The target is a Cupin 2 conserved barrel domain-containing protein.

Its sequence, possibly a single domain of the protein: MKRVYSNVDQGALLLTICHFSDITESRKDLSPESECLQAAAKKIPPGTKFRPHRHNEVVRNTRHTQEAWVVLQGRVLAKFYDLDDQIILEEELSAGSCAIVYRAGHGFEVLEDETVLYEFKSGPYFGSETDKEFID

The starting nanobody, numbered sequentially along the chain: QVQLVESGGGLVQPGGSLRLSCAASRSISSALRTGWYRQAPGKERESVASHTQSGSTYYADSVKGRFTISRDNAKNTVYLQMNSLKPEDTAVYYCTTSYVDVPGGSWGQGTQVTVSS

Here is the predicted structure of the unmutated complex.
Amino acid sequence: MKRVYSNVDQGALLLTICHFSDITESRKDLSPESECLQAAAKKIPPGTKFRPHRHNEVVRNTRHTQEAWVVLQGRVLAKFYDLDDQIILEEELSAGSCAIVYRAGHGFEVLEDETVLYEFKSGPYFGSETDKEFID
Amino acid sequence: QVQLVESGGGLVQPGGSLRLSCAASRSISSALRTGWYRQAPGKERESVASHTQSGSTYYADSVKGRFTISRDNAKNTVYLQMNSLKPEDTAVYYCTTSYVDVPGGSWGQGTQVTVSS
Repeated sequence: MKRVYSNVDQGALLLTICHFSDITESRKDLSPESECLQAAAKKIPPGTKFRPHRHNEVVRNTRHTQEAWVVLQGRVLAKFYDLDDQIILEEELSAGSCAIVYRAGHGFEVLEDETVLYEFKSGPYFGSETDKEFID
Repeated sequence: QVQLVESGGGLVQPGGSLRLSCAASRSISSALRTGWYRQAPGKERESVASHTQSGSTYYADSVKGRFTISRDNAKNTVYLQMNSLKPEDTAVYYCTTSYVDVPGGSWGQGTQVTVSS
């Protein structure tokens, strides 16, 4: 598992990357508790039961759209940018890879036919015109 | 944390040259990004030059063709060669590095560059 921090804003966490081979324990927390997009990897044996439950309502004030990708099949080359919009990491993501972006600029190139991924991000969504700005 | 030791700053006349050095306590070949920033009095810190582990390089438009970033992996040292210096290059210059799993990017103490007649 990799975590990458900003050069520009000391202490600012930009991203987490977890590959399938990194998941060796029963629970791996991918994001710190302070981030609004909470993610964990779980390795769960047969017969394990989780009690049904519902989360309490909590008011949260958040500013960052945070985003995660889970590659199901295929390959992408992900490019990640620091807060000054300069590249800081390029990483290939393949089946079982998860990337979480807390505040980094990002893009990717599809390297393989039949590439499939899930994308999750914090909401609500307010339309494409207000959602993002391009780095290039 | 990574320790960075900067040197090579000083007073120089317009048109002169300086070479800044930054010695790192960790392998610079494994750094995700290594670079130089500068801050002039009353101005925001700006990126001057950097390179990434993948080989990408960046130069601010104001320094292109005059400044060159380089490295010596054997000495664990990053350099900024500054030629044709102008009064507007006067600033404190900071070396920075970033590594996987190192909280908060590392910065040196800075070295003063003064370009004045």

All the structures and outcomes here are computed predictions, and none has been tested at the bench.

We begin with G105H in the binder's CDR3, which is predicted to match the starting design, our reference. The glycine forms a backbone hydrogen bond with target S6, whereas histidine only grazes target Q10. Binder S98 and W107 also lose backbone hydrogen bonds to target N7, so these bonds seem dispensable here. We keep glycine.

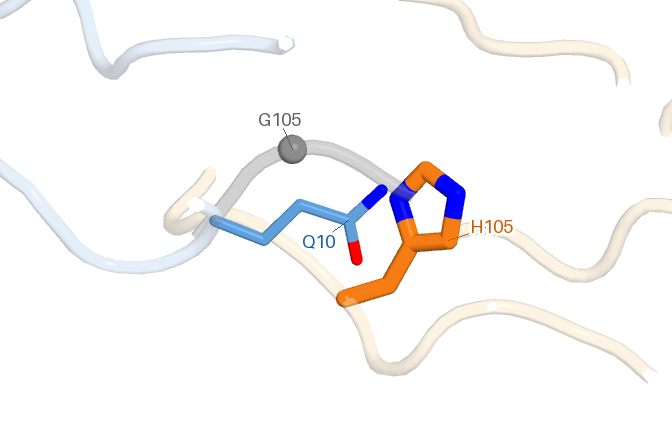
G105H near target Q10, with the old binder laid onto the new pose, the old side chain gray, the new one orange and the target blue. In every panel, a dashed line is a polar contact in that particular model; the description keeps to bonds found in a majority of the models.

The P103R variant, also in CDR3, shows essentially unchanged predicted binding. Arginine keeps proline's contact with target Y5 and reaches the backbone of target G11. Meanwhile, binder Y37 leaves target V8 and binder S98 loses its backbone bond to N7. Gains and losses may cancel, and proline stays.

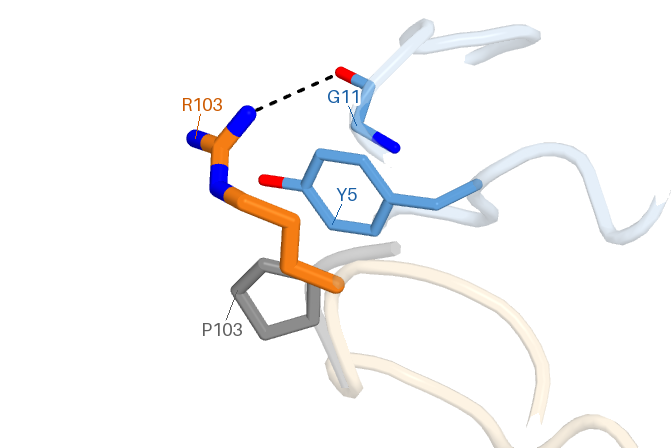
P103R with target Y5 and G11.

With R33A+Y58H, in CDR1 and CDR2, the nanobody is expected to bind more loosely. Binder R33 forms salt bridges with target D82 and D84, and both it and binder Y58 rest against target Q86. The variant cannot be placed reliably, and we can't tell which swap is responsible. Neither is kept.

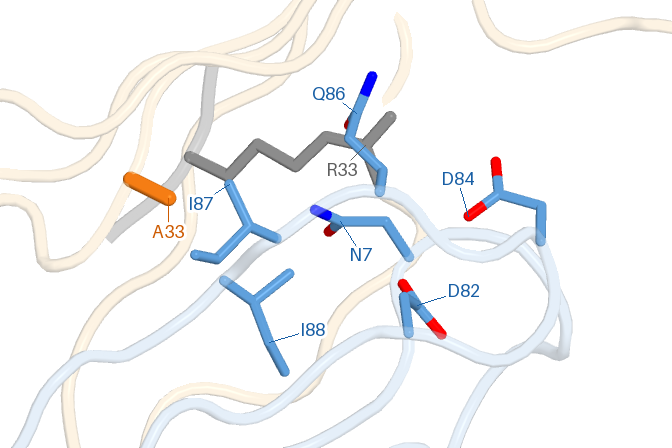
R33A with target D82, D84, Q86 and nearby residues.

Against the same baseline, S54P+G105T lowers predicted affinity. In CDR2, proline still touches target E90 but lacks serine's hydrogen bond to it. Threonine gives up the bond to target S6 and brushes Q10. Histidine did likewise at no cost, which casts suspicion on the proline, though this step doesn't isolate it. We drop both.

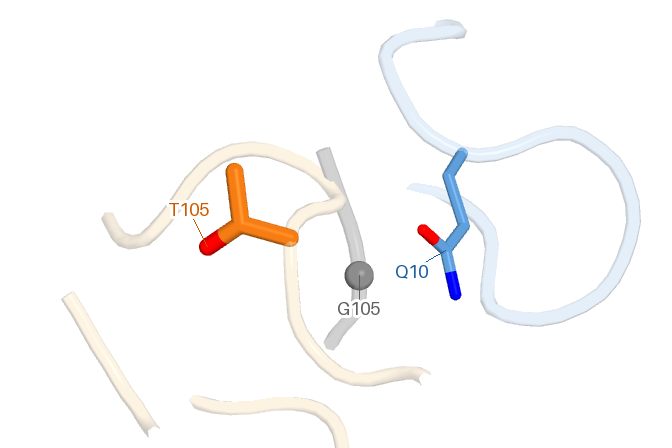
G105T near target Q10, with the old binder laid onto the new pose.

Next is L32I in CDR1, which outperforms the reference in the prediction. Leucine touches target V4, while isoleucine, branching closer to the backbone, meets both V4 and L89 on the target's strands. Around it, binder R33 trades its salt bridges and Q86 contact for a hydrogen bond to the backbone of target I87. Binder S47 now meets target Q86, and binder T52 bonds to target E90. A better hydrophobic fit seems to matter more than those salt bridges. This becomes the reference.

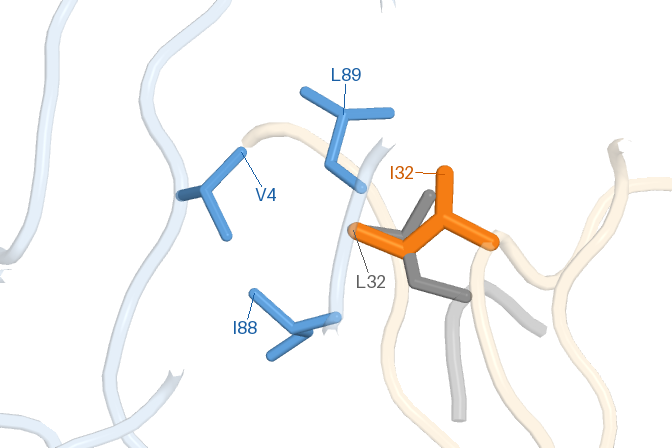
L32I with target V4, I88 and L89.

The I32V variant shows poorer predicted binding. Valine is a carbon shorter, and it keeps target L89 but loses V4. The position apparently rewards a side chain that spans both, so isoleucine stays.

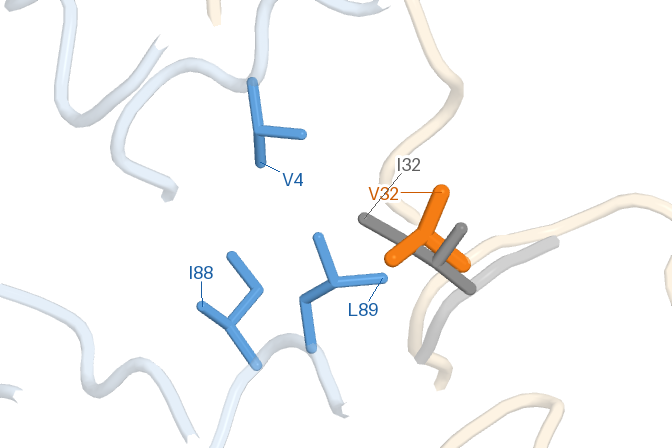
I32V with target V4, I88 and L89.

As for D101Q in CDR3, it is modelled to bind far more loosely. Aspartate hydrogen-bonds to the backbone of target R3, and their main chains pair up. Glutamine preserves this and adds a bond to the backbone of target M1, so the contacts don't explain the drop. Perhaps the negative charge matters beside target K2 and R3. We keep aspartate.

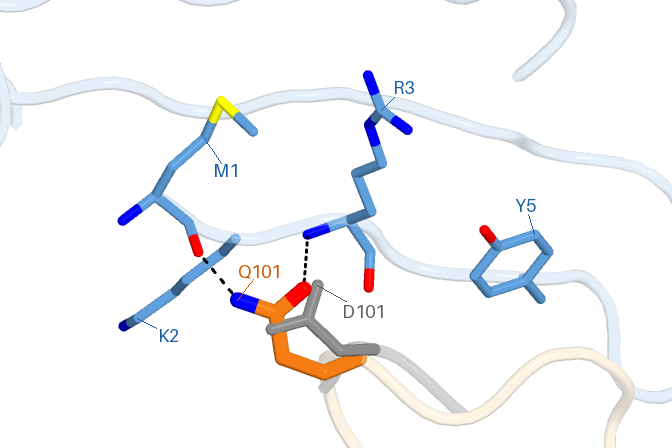
D101Q with target M1, K2, R3 and Y5.

Taking the reference as baseline, S56N+Y58H+T97A+S98F sharply lowers predicted affinity. In the reference's CDR2, S56 bonds to target E90 and Y58 lies against Q86. In its CDR3, T97 skims target N7, while S98 bonds to N7 and touches I88. The variant has no dependable pose. Y58H has now appeared in two losing sets, but never alone, so the blame stays open and the set is discarded.

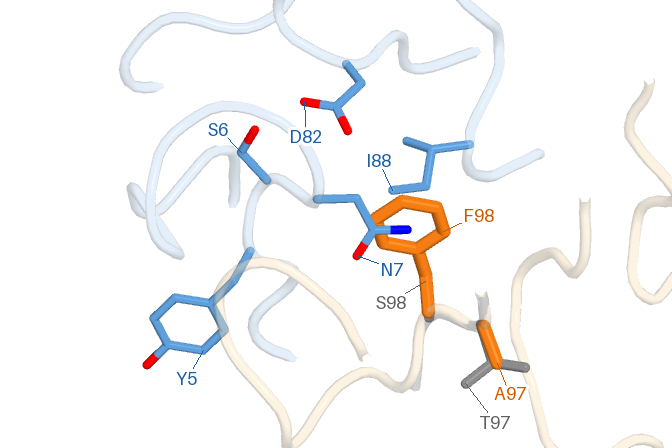
S98F+T97A near target N7 and I88, with the variant laid onto the earlier design's pose.

The CDR3 swap V100K is predicted to fall far short of the reference. Valine lies against target K2, and with lysine the binder finds no convincing placement. A positive charge may be unwelcome beside target K2 and R3, and it also replaces a nonpolar surface. We leave it behind.

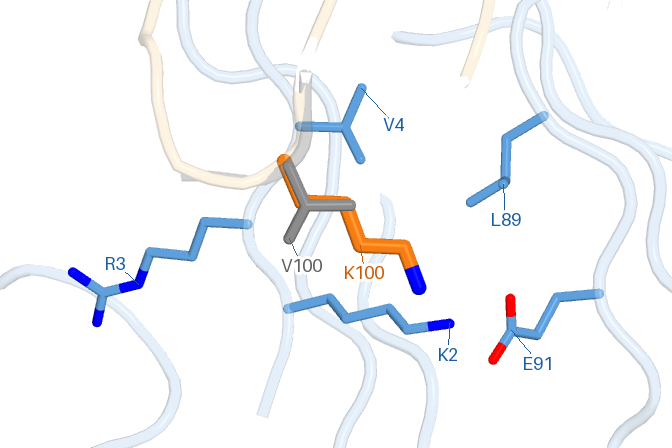
V100K near target K2, R3, V4 and L89, with the variant laid onto the earlier design's pose.

The V100D+G105N variant shows much poorer predicted binding, and again the pose is uncertain. It replaces the valine at target K2 and a glycine that now only skirts target S6, N7 and G11. The second swap clouds the reading, but losses with either charge suggest that position 100 prefers a hydrophobic side chain. The reference stands.

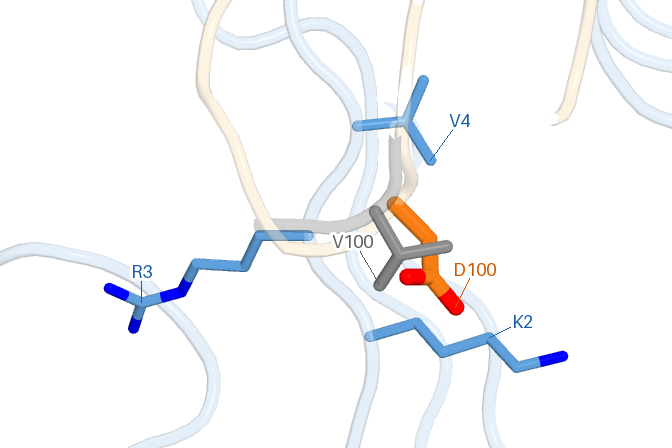
V100D near target K2, R3 and V4, with the variant laid onto the earlier design's pose.

With I32V+T52S+V102T+G104P, the nanobody is expected to bind much more loosely. The set shortens I32, at target V4 and L89, and T52, at target I87 and E90. It also alters V102 and G104, which lightly touch the target around Y5. No trustworthy pose emerges. I32V was unfavorable alone, but the other swaps can't be judged separately, and none is kept.

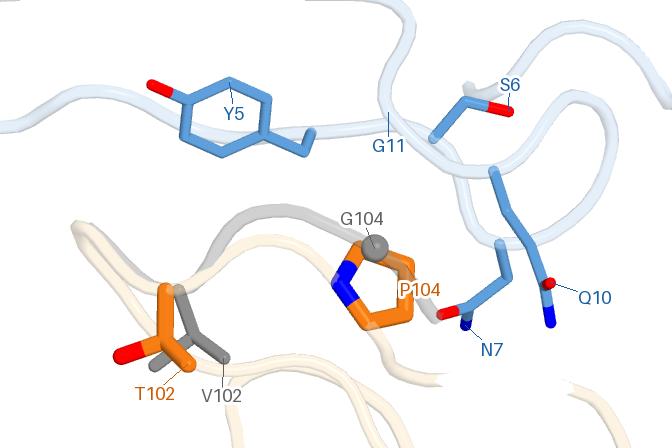
G104P+V102T with target Y5, S6, N7, Q10 and G11.

Relative to the reference, R33Y+V100F raises predicted affinity. Tyrosine keeps arginine's contact with target I88 while giving up the bond to the I87 backbone. Where valine reached only target K2, phenylalanine covers K2, V4 and L89, joining binder I32 on the same hydrophobic patch. Binder T96 also gains contact with target N7. The wider nonpolar coverage is a plausible cause, although the swaps share the credit. Both enter the new reference.

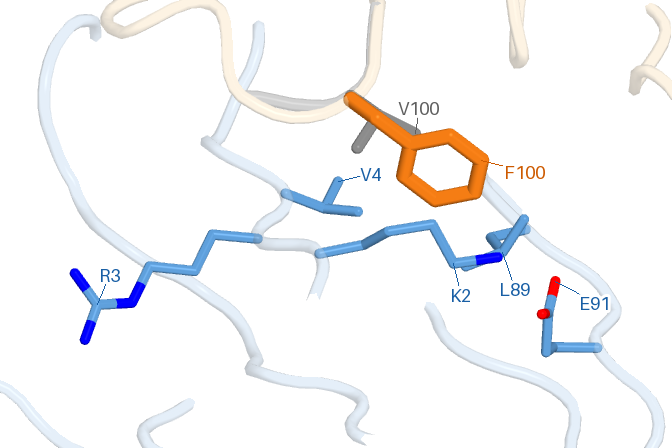
V100F with target K2, R3, V4, L89 and E91.

Q53S, in CDR2, comes out level with the reference in the prediction. Neither glutamine nor serine holds a lasting contact with the target, which probably explains the indifference. Glutamine stays.

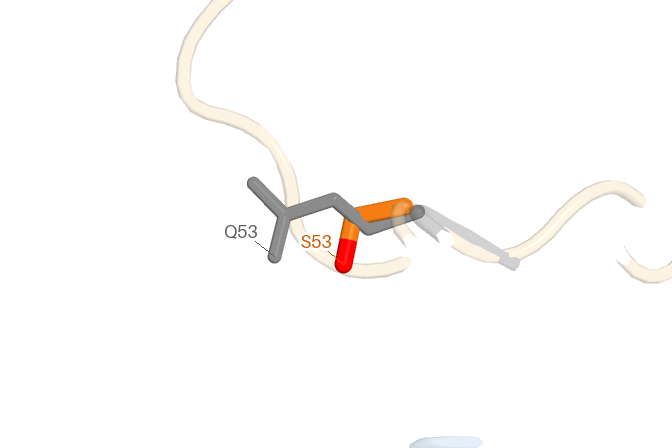
Q53S, with no target residue close enough to be drawn.

The CDR3 variant G104R+S106P shows much poorer predicted binding. Arginine touches target N7 and bonds to its backbone, where glycine made only glancing contacts. Proline reaches target Q10, where serine had no steady partner, and binder W107 loses target V8. The added contacts don't account for the result, though replacing glycine and introducing proline could strain the loop. We take neither.

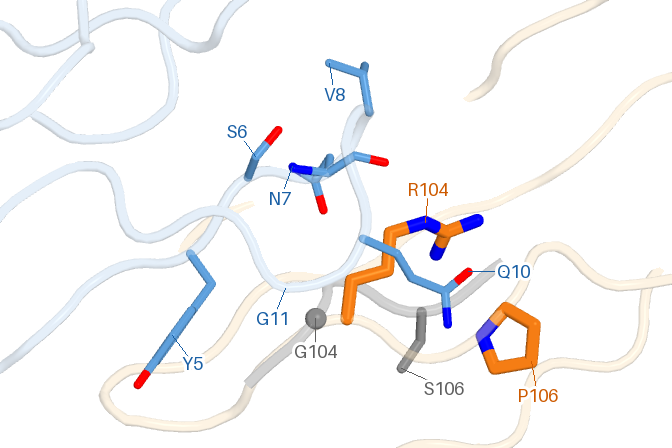
G104R+S106P with target N7, V8, Q10 and their neighbors.

With S98G, the nanobody is modelled to bind far more loosely. Serine bonds to target N7 and touches I88, whereas glycine scarcely reaches N7. Binder Y58 and T96 also lose their contacts with target Q86 and N7, respectively. It seems a side chain is needed between N7 and I88, or that glycine leaves CDR3 too flexible. The swap is dropped.

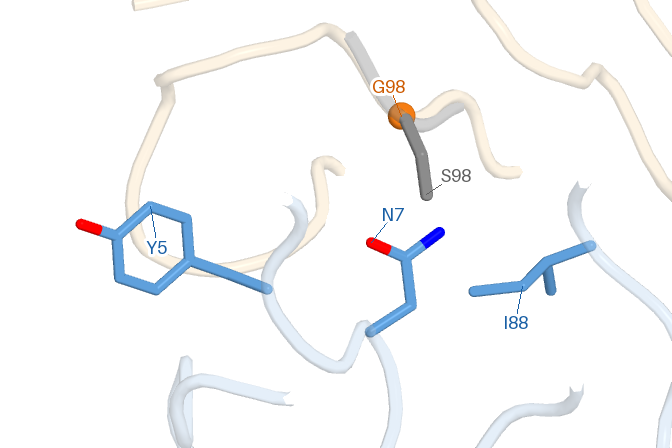
S98G with target Y5, N7 and I88.

Measured against our baseline, S54T+F100Y+P103W+G105Y greatly lowers predicted affinity. It alters the serine bonded to target E90, adds a hydroxyl to the ring over target K2, V4 and L89, and puts large aromatics where the binder skims target Y5, S6 and N7. Crowding is possible, but without a credible pose we can't locate it. The reference is unchanged.

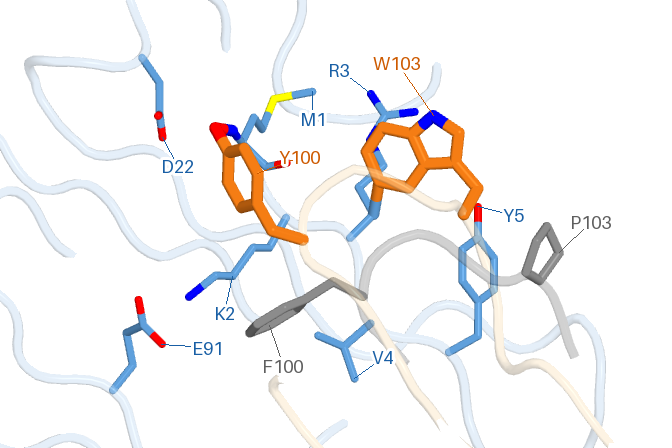
F100Y+P103W with the target stretch from M1 to Y5, plus D22 and E91.

T52W, in CDR2, is predicted to underperform the reference by a wide margin. Threonine nestles against target I87, I88 and E90 and hydrogen-bonds to E90. With tryptophan the complex has no reliable arrangement, most likely because the ring is too large for this space. We don't keep it.

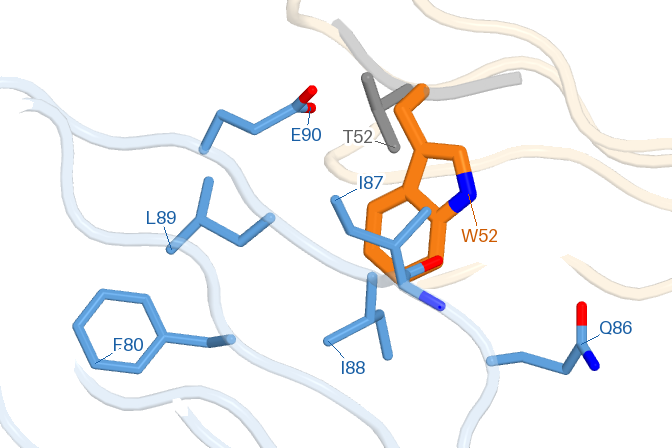
T52W near target I87, I88 and E90, with the variant laid onto the earlier design's pose.

The T52I+Q53S+S56K+S98L variant shows better predicted binding. Isoleucine, branched like threonine, keeps the contacts with target I87, I88 and E90 without the hydrogen bond. Lysine turns serine's hydrogen bond with target E90 into a salt bridge, and leucine lies against target N7 and I88, giving up serine's bond to N7. Binder S53 just brushes target L89. Elsewhere, binder Y58 shifts from target Q86 to I87, and binder Y37 and W107 lose target V8. Q53S was neutral alone, so the gain probably lies among the other swaps, which we can't separate. The whole set is carried forward.

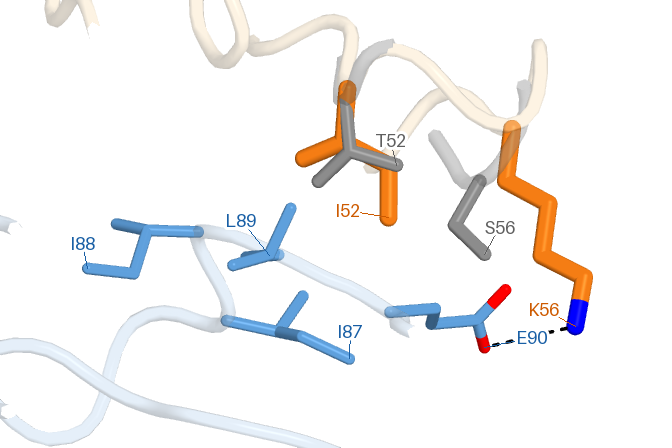
T52I+S56K with target I87, I88, L89 and E90.

That design is the best of the run. It carries L32I+R33Y+T52I+Q53S+S56K+S98L+V100F, has a confidently modelled interface, and is predicted to bind far better than the start.

Its sequence: QVQLVESGGGLVQPGGSLRLSCAASRSISSAIYTGWYRQAPGKERESVASHISSGKTYYADSVKGRFTISRDNAKNTVYLQMNSLKPEDTAVYYCTTLYFDVPGGSWGQGTQVTVSS

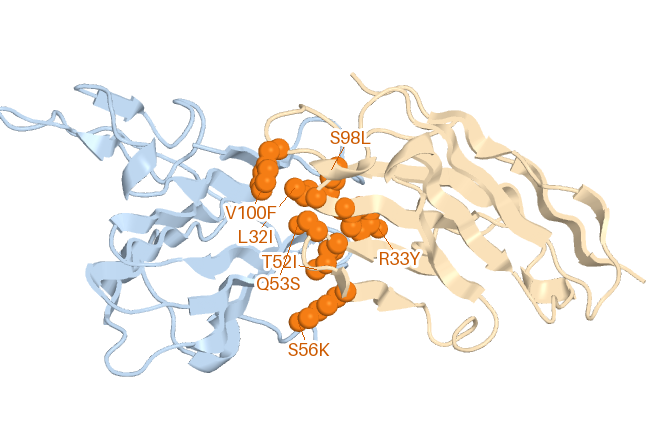
The whole final complex, with the target pale blue, the binder pale orange and side chains that differ from the start as orange spheres.

So what does this target want? The predictions favor hydrophobic coverage of its strands. Binder I32 spans target V4 and L89, with F100 beside it reaching K2 as well. Around target I88, they favor a design with tyrosine at 33, a compact branched side chain at 52 and leucine at 98, although these arrived in combinations.

Polar contacts frame that core. Binder S54 and K56 engage target E90, the framework's Y37 and S47 bond to target D84 and Q86, and binder T96 and W107 bond to target N7. At target R3, the predictions favor aspartate at 101 over glutamine, even with the same backbone pairing. Position 53 looks permissive, 103 tolerates arginine and 105 histidine, and the original salt bridges from R33 appear unnecessary.

The predictions argue against shortening 32, putting a charge at 100, neutralizing 101, stripping the side chain from 98 or placing tryptophan at 52. More tentatively, they discourage histidine at 58 and replacing the glycine at 104. What they favor overall is side chains sized to the target's hydrophobic patches, with suitable charges at the edges.